Mutating a nanobody against DsrE

A methionine on a helix of the target, the bacterial sulfur reduction protein DsrE, touches all three binding loops of the starting nanobody. Around it lie glutamates and the alanines of a neighboring helix.

Target sequence: MGKTKTRESEKPTEKDTEKLFVVLCVTGFEKIANARSALMFASLAAAADFKTILFCLQNAVDIMVKGAIEENERPEPGVPTLAQRLEEALEMGVEIQCCTQTMANKHITEDDLIPQVKAAGAMNLIVLATEAEGTLCF

Starting binder sequence: QVQLQESGGGLVQPGGSLRLSCAASGFTVSSAAMSWVRQAPGEGREWVSSIMGSSGYIYYADSVKGRFTIARDNVKNTLYLLMDSLKSDDTAVYYCARKEPGTNKYSWGQGTQVTVSS

Folding the sequences together gives this model.
């Protein structure tokens, strides 16, 4: 196992604390490139060994509705698709949360969401952002 | 059971090259999200490069971009890091890591020492 090498450098490391990174996405199908970037940076934060939350607010919530990507995206040759970026983020363990107030305003229920996506309240975003090592907004 | 074993480290002069290998078992490298991470003495871990799961998109830290190349060999089930134009700042133990799908957890190898002596 690599645990002895990584944790037993010549200087003791600090106590293990899960590092948190938060990506806020407010952009949906109206500007797919921004939503792709939000998912890409969430995947990169996870690759850099952060616990990573992608919090979806406003039009970003629409992306997380079952079937919406299939209905709304027109793939471009040579350009990564929103579907690919979403699959990568989920594979990397990014936790995707959708704002419950936005869902209520748009009449979206938890059953309408992709199964891996969770609903979360606005105070949850504030707590996460307060605890995060960094945040990005798209 | 996932296992990762790094090799190919060693002592090299500045400007030299090395190829690191990470032999994998218990999963298929071609569809796995995998990373190289390094740790110099007395420092924290520094992310070096990742190759994403089935998409194969590749990312590099700015400190190594243009000098290092990550690659997968699906026949040998092995991840590589091709390191060119090595600098003393590249001296570190290099670890191969595999992201467990849908989690925040990595499986790590034992590491291989790279020493760039000026």
């Amino acid at each position: 196992m690599g645990k002895t090498k990584t944790r037993e450098s010549e200087k003791p490391t600090e106590k293990d604390t899960e590092k948190l990174f938060v990506v806020l996405c407010v952009t949906g199908f109206e500007k797919i490139a921004n939503a792709r970037s939000a998912l890409m940076f969430a995947s990169l934060a996870a690759a850099a060994d952060f616990k990573t939350i992608l919090f979806c607010l406003q039009n970003a919530v629409d992306i997380m509705v079952k079937g919406a990507i299939e209905e709304n995206e027109r793939p471009e040759p040579g350009v990564p698709t929103l579907a690919q970026r979403l699959e990568e983020a989920l594979e990397m363990g990014v936790e995707i949360q959708c704002c419950t107030q936005t869902m209520a305003n748009k009449h979206i229920t938890e059953d309408d969401l992709i199964p891996q996506v969770k609903a979360a309240g606005a105070m949850n975003l504030i707590v996460l952002a307060t605890e995060a090592e960094g945040t990005l907004c798209f | 059971q996932v296992q990762l074993q790094e090799s190919g480290g060693g002592l090299v002069q500045p400007g030299g090259s090395l190829r690191l290998s990470c032999a994998a078992s218990g999963f298929t490298v071609s569809s796995a999200a995998m990373s190289w991470v390094r740790q110099a003495p007395g420092e924290g871990r520094e992310w070096v490069s990742s190759i994403m799961g089935s998409s194969g998109y590749i990312y590099y830290a700015d400190s190594v971009k243009g000098r290092f190349t990550i690659a997968r060999d699906n026949v040998k089930n092995t991840l590589y890091l091709l390191m060119d134009s090595l600098k003393s700042d590249d001296t570190a133990v290099y670890y191969c890591a595999r992201k467990e799908p849908g989690t925040n957890k990595y499986s790590w190898g034992q590491g291989t020492q790279v020493t760039v002596s000026s």

All structures and mutation effects here come from computation, not measurement. Numbering is sequential along each chain, with no antibody scheme. Each round mutates the best binder so far, called the reference.

1. Problem: What does mutating Tyr106 to Arg in CDR3 do? Solution: It is computed to be favorable and is carried forward. The tyrosine hydrogen-bonds to the backbone of target Ala46 and Ala47 and rests against Asp49. Arginine instead forms a salt bridge with Asp49, and the pose shifts so that binder Trp47 bonds to the Ala47 backbone. Charge pairing and the new seating may both contribute.

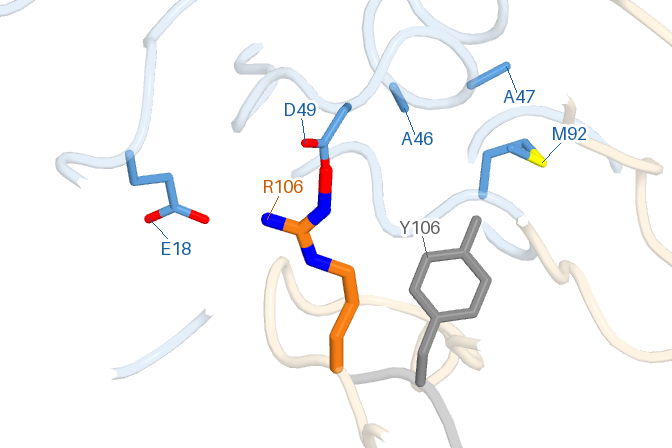
Tyr106 to Arg, with the old side chain gray, the new one orange, and target residues including Ala47 and Asp49 blue. Each close-up shows one of several predicted models, with close polar atoms joined by dashes; the text goes by what most predictions agree on, which may be fewer bonds.

2. Problem: How does Lys99 to His in CDR3 fare? Solution: It comes out about level in the prediction, so lysine stays. Both side chains lie against target Met92, suggesting that either a long chain or a ring can supply this contact.

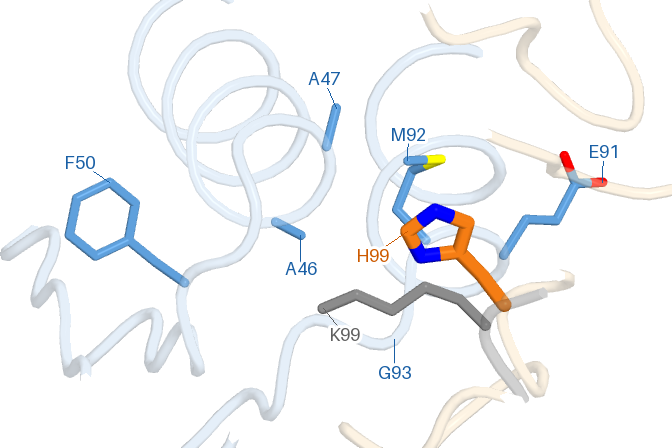
Lys99 to His beside target Ala46, Ala47 and Met92.

3. Problem: What follows from Pro101 to Arg in CDR3? Solution: It is expected to help and joins the reference. Proline only grazes target Leu90. Arginine, in a shifted pose, lies along Leu90, forms a salt bridge with Glu87 and hydrogen-bonds to Gln116. Its length apparently opens up a patch beyond proline's reach.

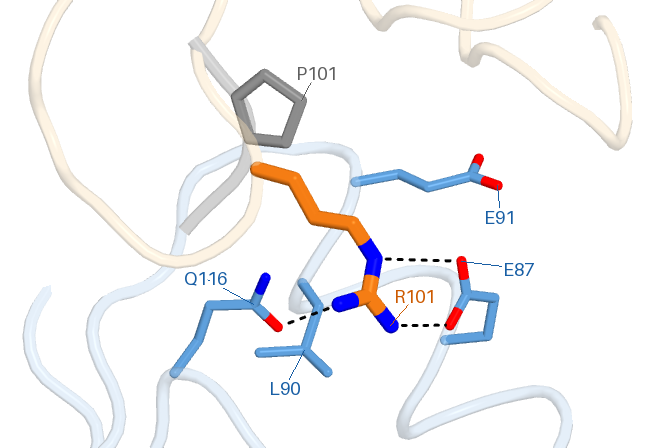
Pro101 to Arg beside target Glu87, Leu90 and Gln116.

4. Problem: What if Tyr57 to Arg in CDR2 accompanies Arg101 to Pro and Arg106 to Ala in CDR3? Solution: The variant comes out behind in the prediction. Unlike the tyrosine, Arg57 engages target Glu88, but its salt bridge comes at the price of approaching the target's positive Arg85. The bridges to target Glu87 and Asp49 vanish. These losses plausibly outweigh the gain, though no mutation is isolated.

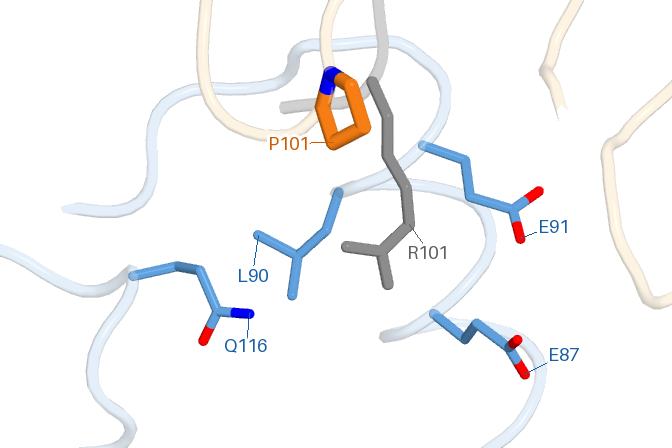
Arg101 to Pro beside target Glu87, Leu90 and Gln116.

5. Problem: What is the effect of Ser50 to Asn in CDR2? Solution: It is computed to be strongly unfavorable. Serine hydrogen-bonds to the backbone of target Ala47. Asparagine touches Ala47 and Met92 but lacks that bond, and the shifted binder loses contacts from its Ala33, Trp47 and Tyr59. The space seems too tight for a larger side chain.

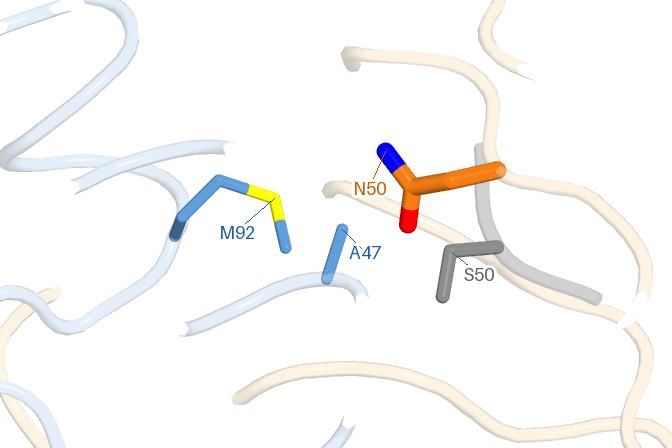
Ser50 to Asn beside target Ala47 and Met92.

6. Problem: How does Met52 to Leu in CDR2 compare with the reference? Solution: It is computed to be roughly neutral and is not kept. Leucine covers target Glu88 and Met92 as methionine does, consistent with their similar size and nonpolar character.

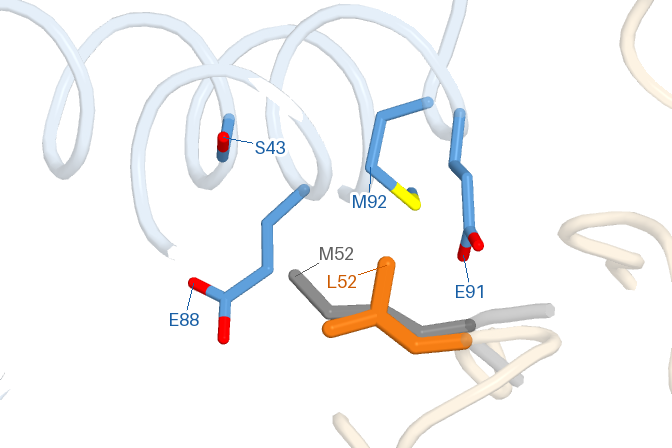
Met52 to Leu beside target Glu88 and Met92.

7. Problem: What does Arg101 to Asp in CDR3 do? Solution: It is expected to hurt badly. Aspartate gives up target Glu87 and Gln116 and merely brushes Leu90 and Glu91 as the pose moves. It is probably too short, and the nearby glutamates may repel its negative charge.

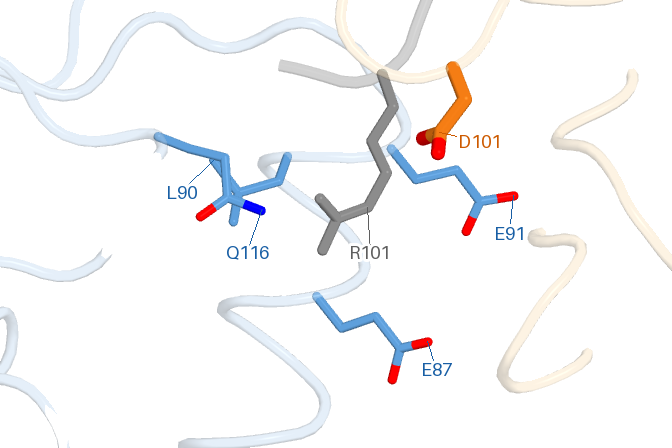
Arg101 to Asp beside target Glu87, Leu90 and Glu91.

8. Problem: How do Ala33 to Arg, Ser50 to Lys and Arg106 to Trp, one in each loop, fare together? Solution: They come out far behind, and the prediction cannot place the binder reliably. The original residues meet target Met92, Ala47 and Asp49, respectively. Crowding at the two small positions is plausible, but there are no trustworthy new contacts to confirm it.

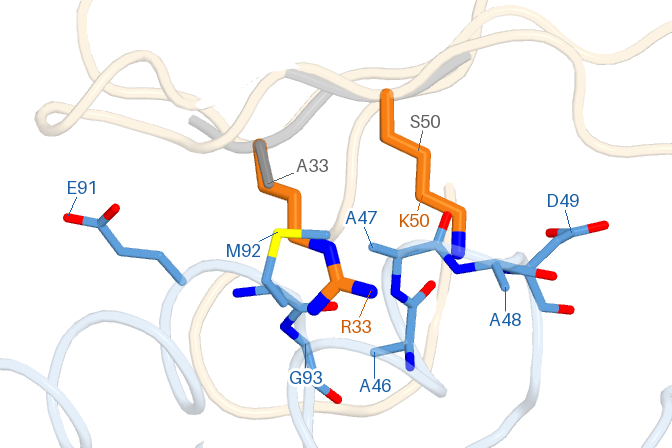
Ala33 to Arg and Ser50 to Lys, laid onto the reference pose, near target Ala47 and Met92.

9. Problem: What comes of Arg101 to Gly in CDR3? Solution: The mutation is computed to be highly unfavorable. With no side chain, glycine loses target Glu87, Leu90 and Gln116 and only skims Glu91. Since it is uncharged, lost reach, perhaps with added loop flexibility, is the likely cause.

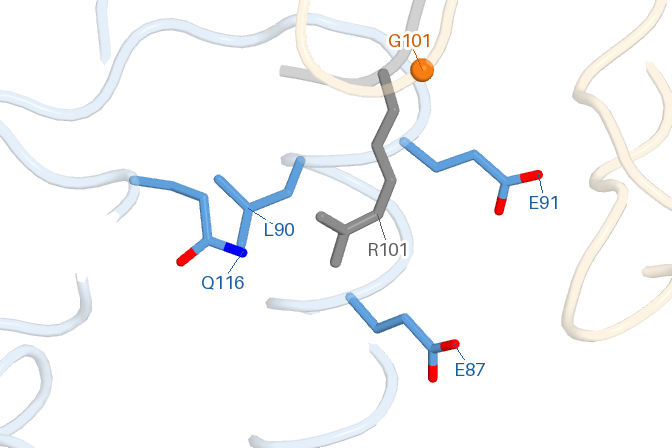
Arg101 to Gly beside target Glu87, Leu90 and Gln116.

10. Problem: What happens with Thr28 to Ala in CDR1 plus Met52 to Leu and Ser55 to Thr in CDR2? Solution: The trio comes out ahead in the prediction and becomes the reference. Leu52 adds target Glu91 to its contacts with Glu88 and Met92. Binder Ala33, Tyr59 and Trp108 gain target Glu91, Met92 and Thr13, respectively. Positions 28 and 55 make no lasting contact before or after, and Leu52 alone is neutral in round 6, so no single mutation earns the credit.

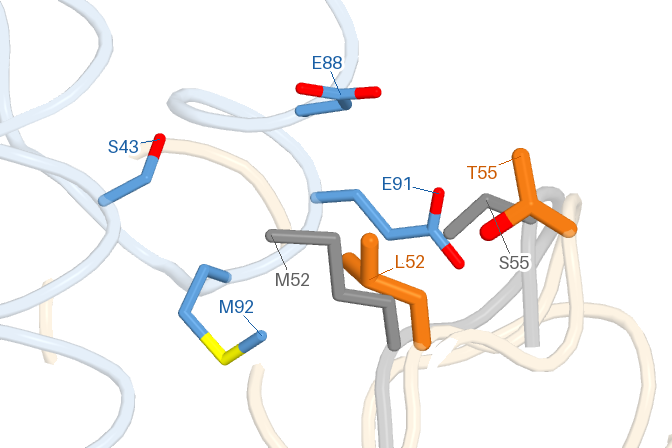
Met52 to Leu and Ser55 to Thr near target Glu88, Glu91 and Met92.

11. Problem: What do Ala33 to Pro in CDR1, Gly53 to Leu in CDR2 and Gly102 to Leu in CDR3 do together? Solution: They are expected to hurt greatly, and no dependable pose emerges. In the reference, Ala33 nestles against target Glu91 and Met92, while the backbones of Gly53 and Gly102 bond to target Glu91 and Leu90, respectively. Bulkier or stiffer residues may prevent such close approaches.

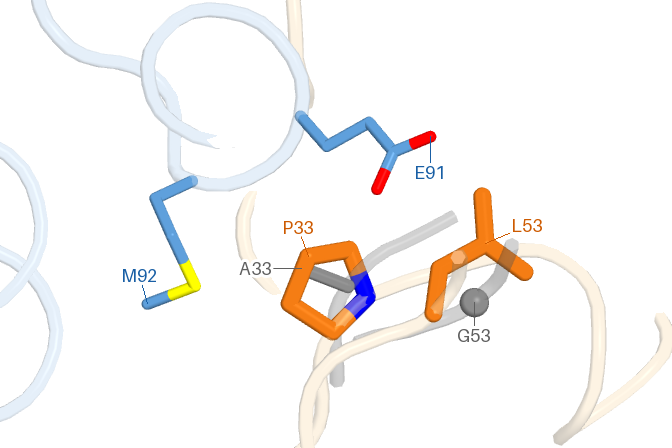
Ala33 to Pro and Gly53 to Leu near target Glu91 and Met92.

12. Problem: How does Val29 to Phe in CDR1 fare? Solution: The prediction is essentially unchanged, and valine stays. Neither residue makes steady contact with the target, so the larger ring presumably has nothing to engage.

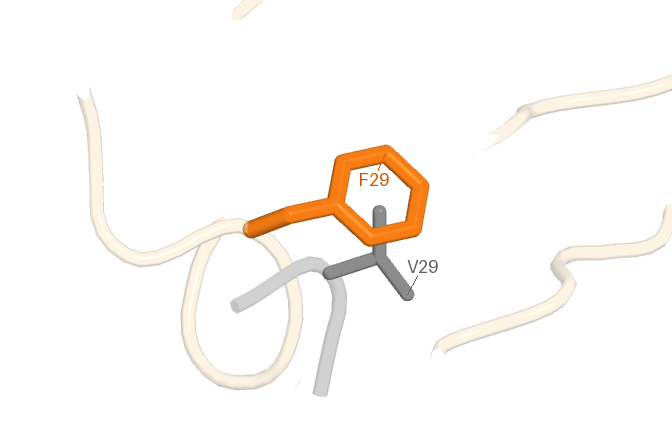
Val29 to Phe, with no target residue near enough to draw.

13. Problem: What results from Ser50 to Tyr in CDR2 with Lys99 to Tyr and Arg101 to Thr in CDR3? Solution: The set is computed to be very unfavorable. Both tyrosines touch target Met92, but binder positions 47, 50 and 99 lose their hydrogen bonds to the target backbone at Ala46 and Ala47. Thr101 keeps target Leu90 without reaching Glu87 or Gln116. Any of these losses could contribute.

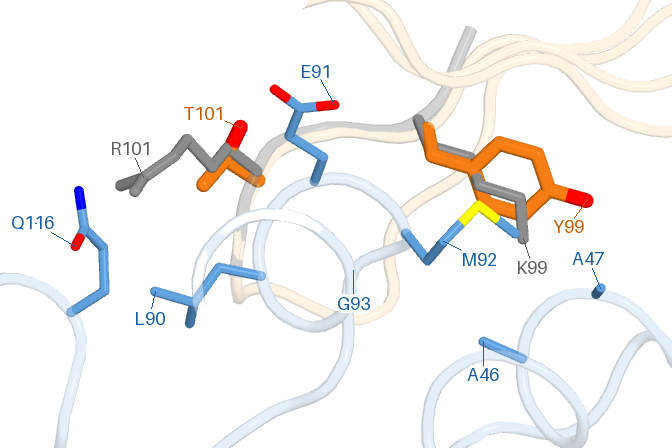
Arg101 to Thr and Lys99 to Tyr near target Ala46, Leu90, Met92 and Gln116.

14. Problem: What does Arg101 to Pro in CDR3 do on its own? Solution: It comes out far behind in the prediction. Proline loses target Glu87 and Gln116 and scarcely meets Leu90 and Glu91. This mirrors round 3 and suggests that reach still matters after the mutations of round 10.

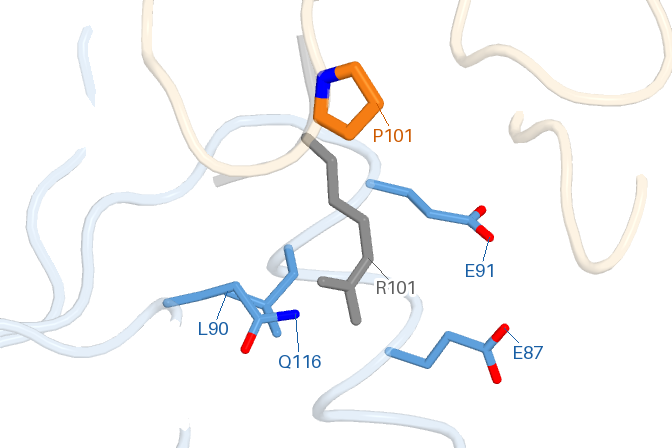
Arg101 to Pro near target Glu87, Leu90, Glu91 and Gln116.

15. Problem: How do Leu52 to Phe in CDR2 and Gly102 to Trp and Asn104 to His in CDR3 combine? Solution: They are expected to hurt severely. Phe52 trades target Glu91 for Ser43, and Trp102 keeps its backbone bond while adding packing against target Leu90 and Gln116. His104 retains target Lys51 but lacks asparagine's hydrogen bonds to Thr52 and Gly93, and the shifted pose separates binder Ser50 from target Ala47. The extra packing apparently cannot repay the lost bonds.

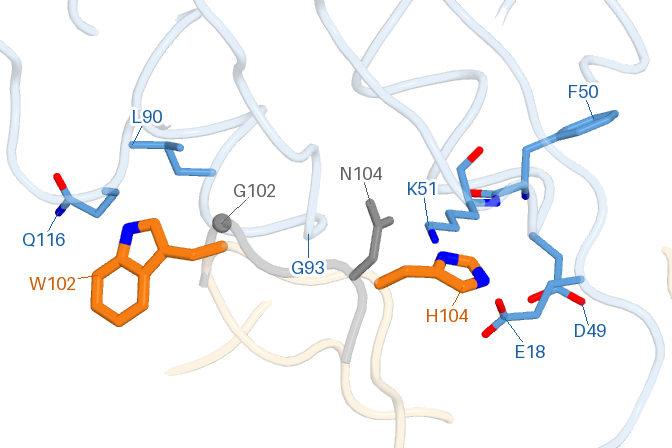
Asn104 to His and Gly102 to Trp near target Lys51, Leu90, Gly93 and Gln116.

16. Problem: What is the effect of Ala32 to His in CDR1, Leu52 to Arg in CDR2 and Arg101 to Leu in CDR3? Solution: The variant is computed to be about even, so the reference stands. Positions 32 and 52 both lose target Glu91, though Arg52 still lies against Glu88 and Met92. Leu101 has no salt bridge but covers target Leu90 and Gln116. Reaching both may matter more than charge, although the other mutations could be compensating.

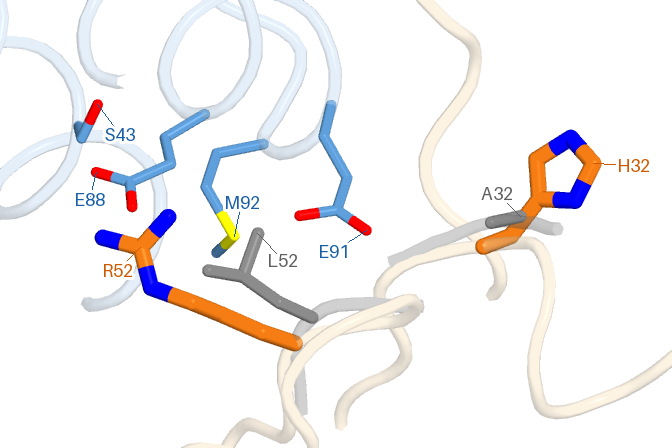
Leu52 to Arg and Ala32 to His near target Glu88, Glu91 and Met92.

The best design overall is that of round 10, carrying Thr28 to Ala, Met52 to Leu, Ser55 to Thr, Pro101 to Arg and Tyr106 to Arg. It comes out far ahead of the start in the prediction, with moderate confidence in its modelled interface.

Final binder sequence: QVQLQESGGGLVQPGGSLRLSCAASGFAVSSAAMSWVRQAPGEGREWVSSILGSTGYIYYADSVKGRFTIARDNVKNTLYLLMDSLKSDDTAVYYCARKERGTNKRSWGQGTQVTVSS

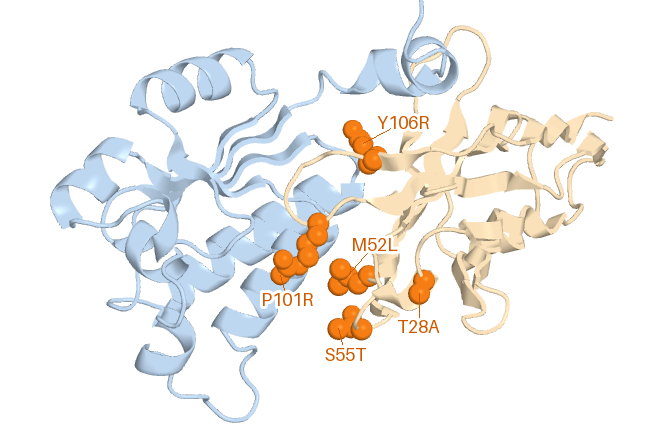
The final complex, with the target pale blue, the binder pale orange and the side chains that differ from the start as orange spheres.

Against this target, the predictions favor arginine at binder position 106, facing target Asp49, and a long side chain at 101 that spans target Leu90 and Gln116. Arginine is best supported there and also pairs with Glu87, though leucine may serve. They favor a small hydrogen-bonding serine at 50, against target Ala47, while positions 52 and 99 accept more than one way of covering target Met92. Binder Ala33, Gly53, Gly102 and Asn104 seem worth preserving, although that evidence comes only from combined mutations. The predictions disfavor short or acidic residues at 101, larger ones at 50, and bulk added at the expense of hydrogen bonds to the target's backbone.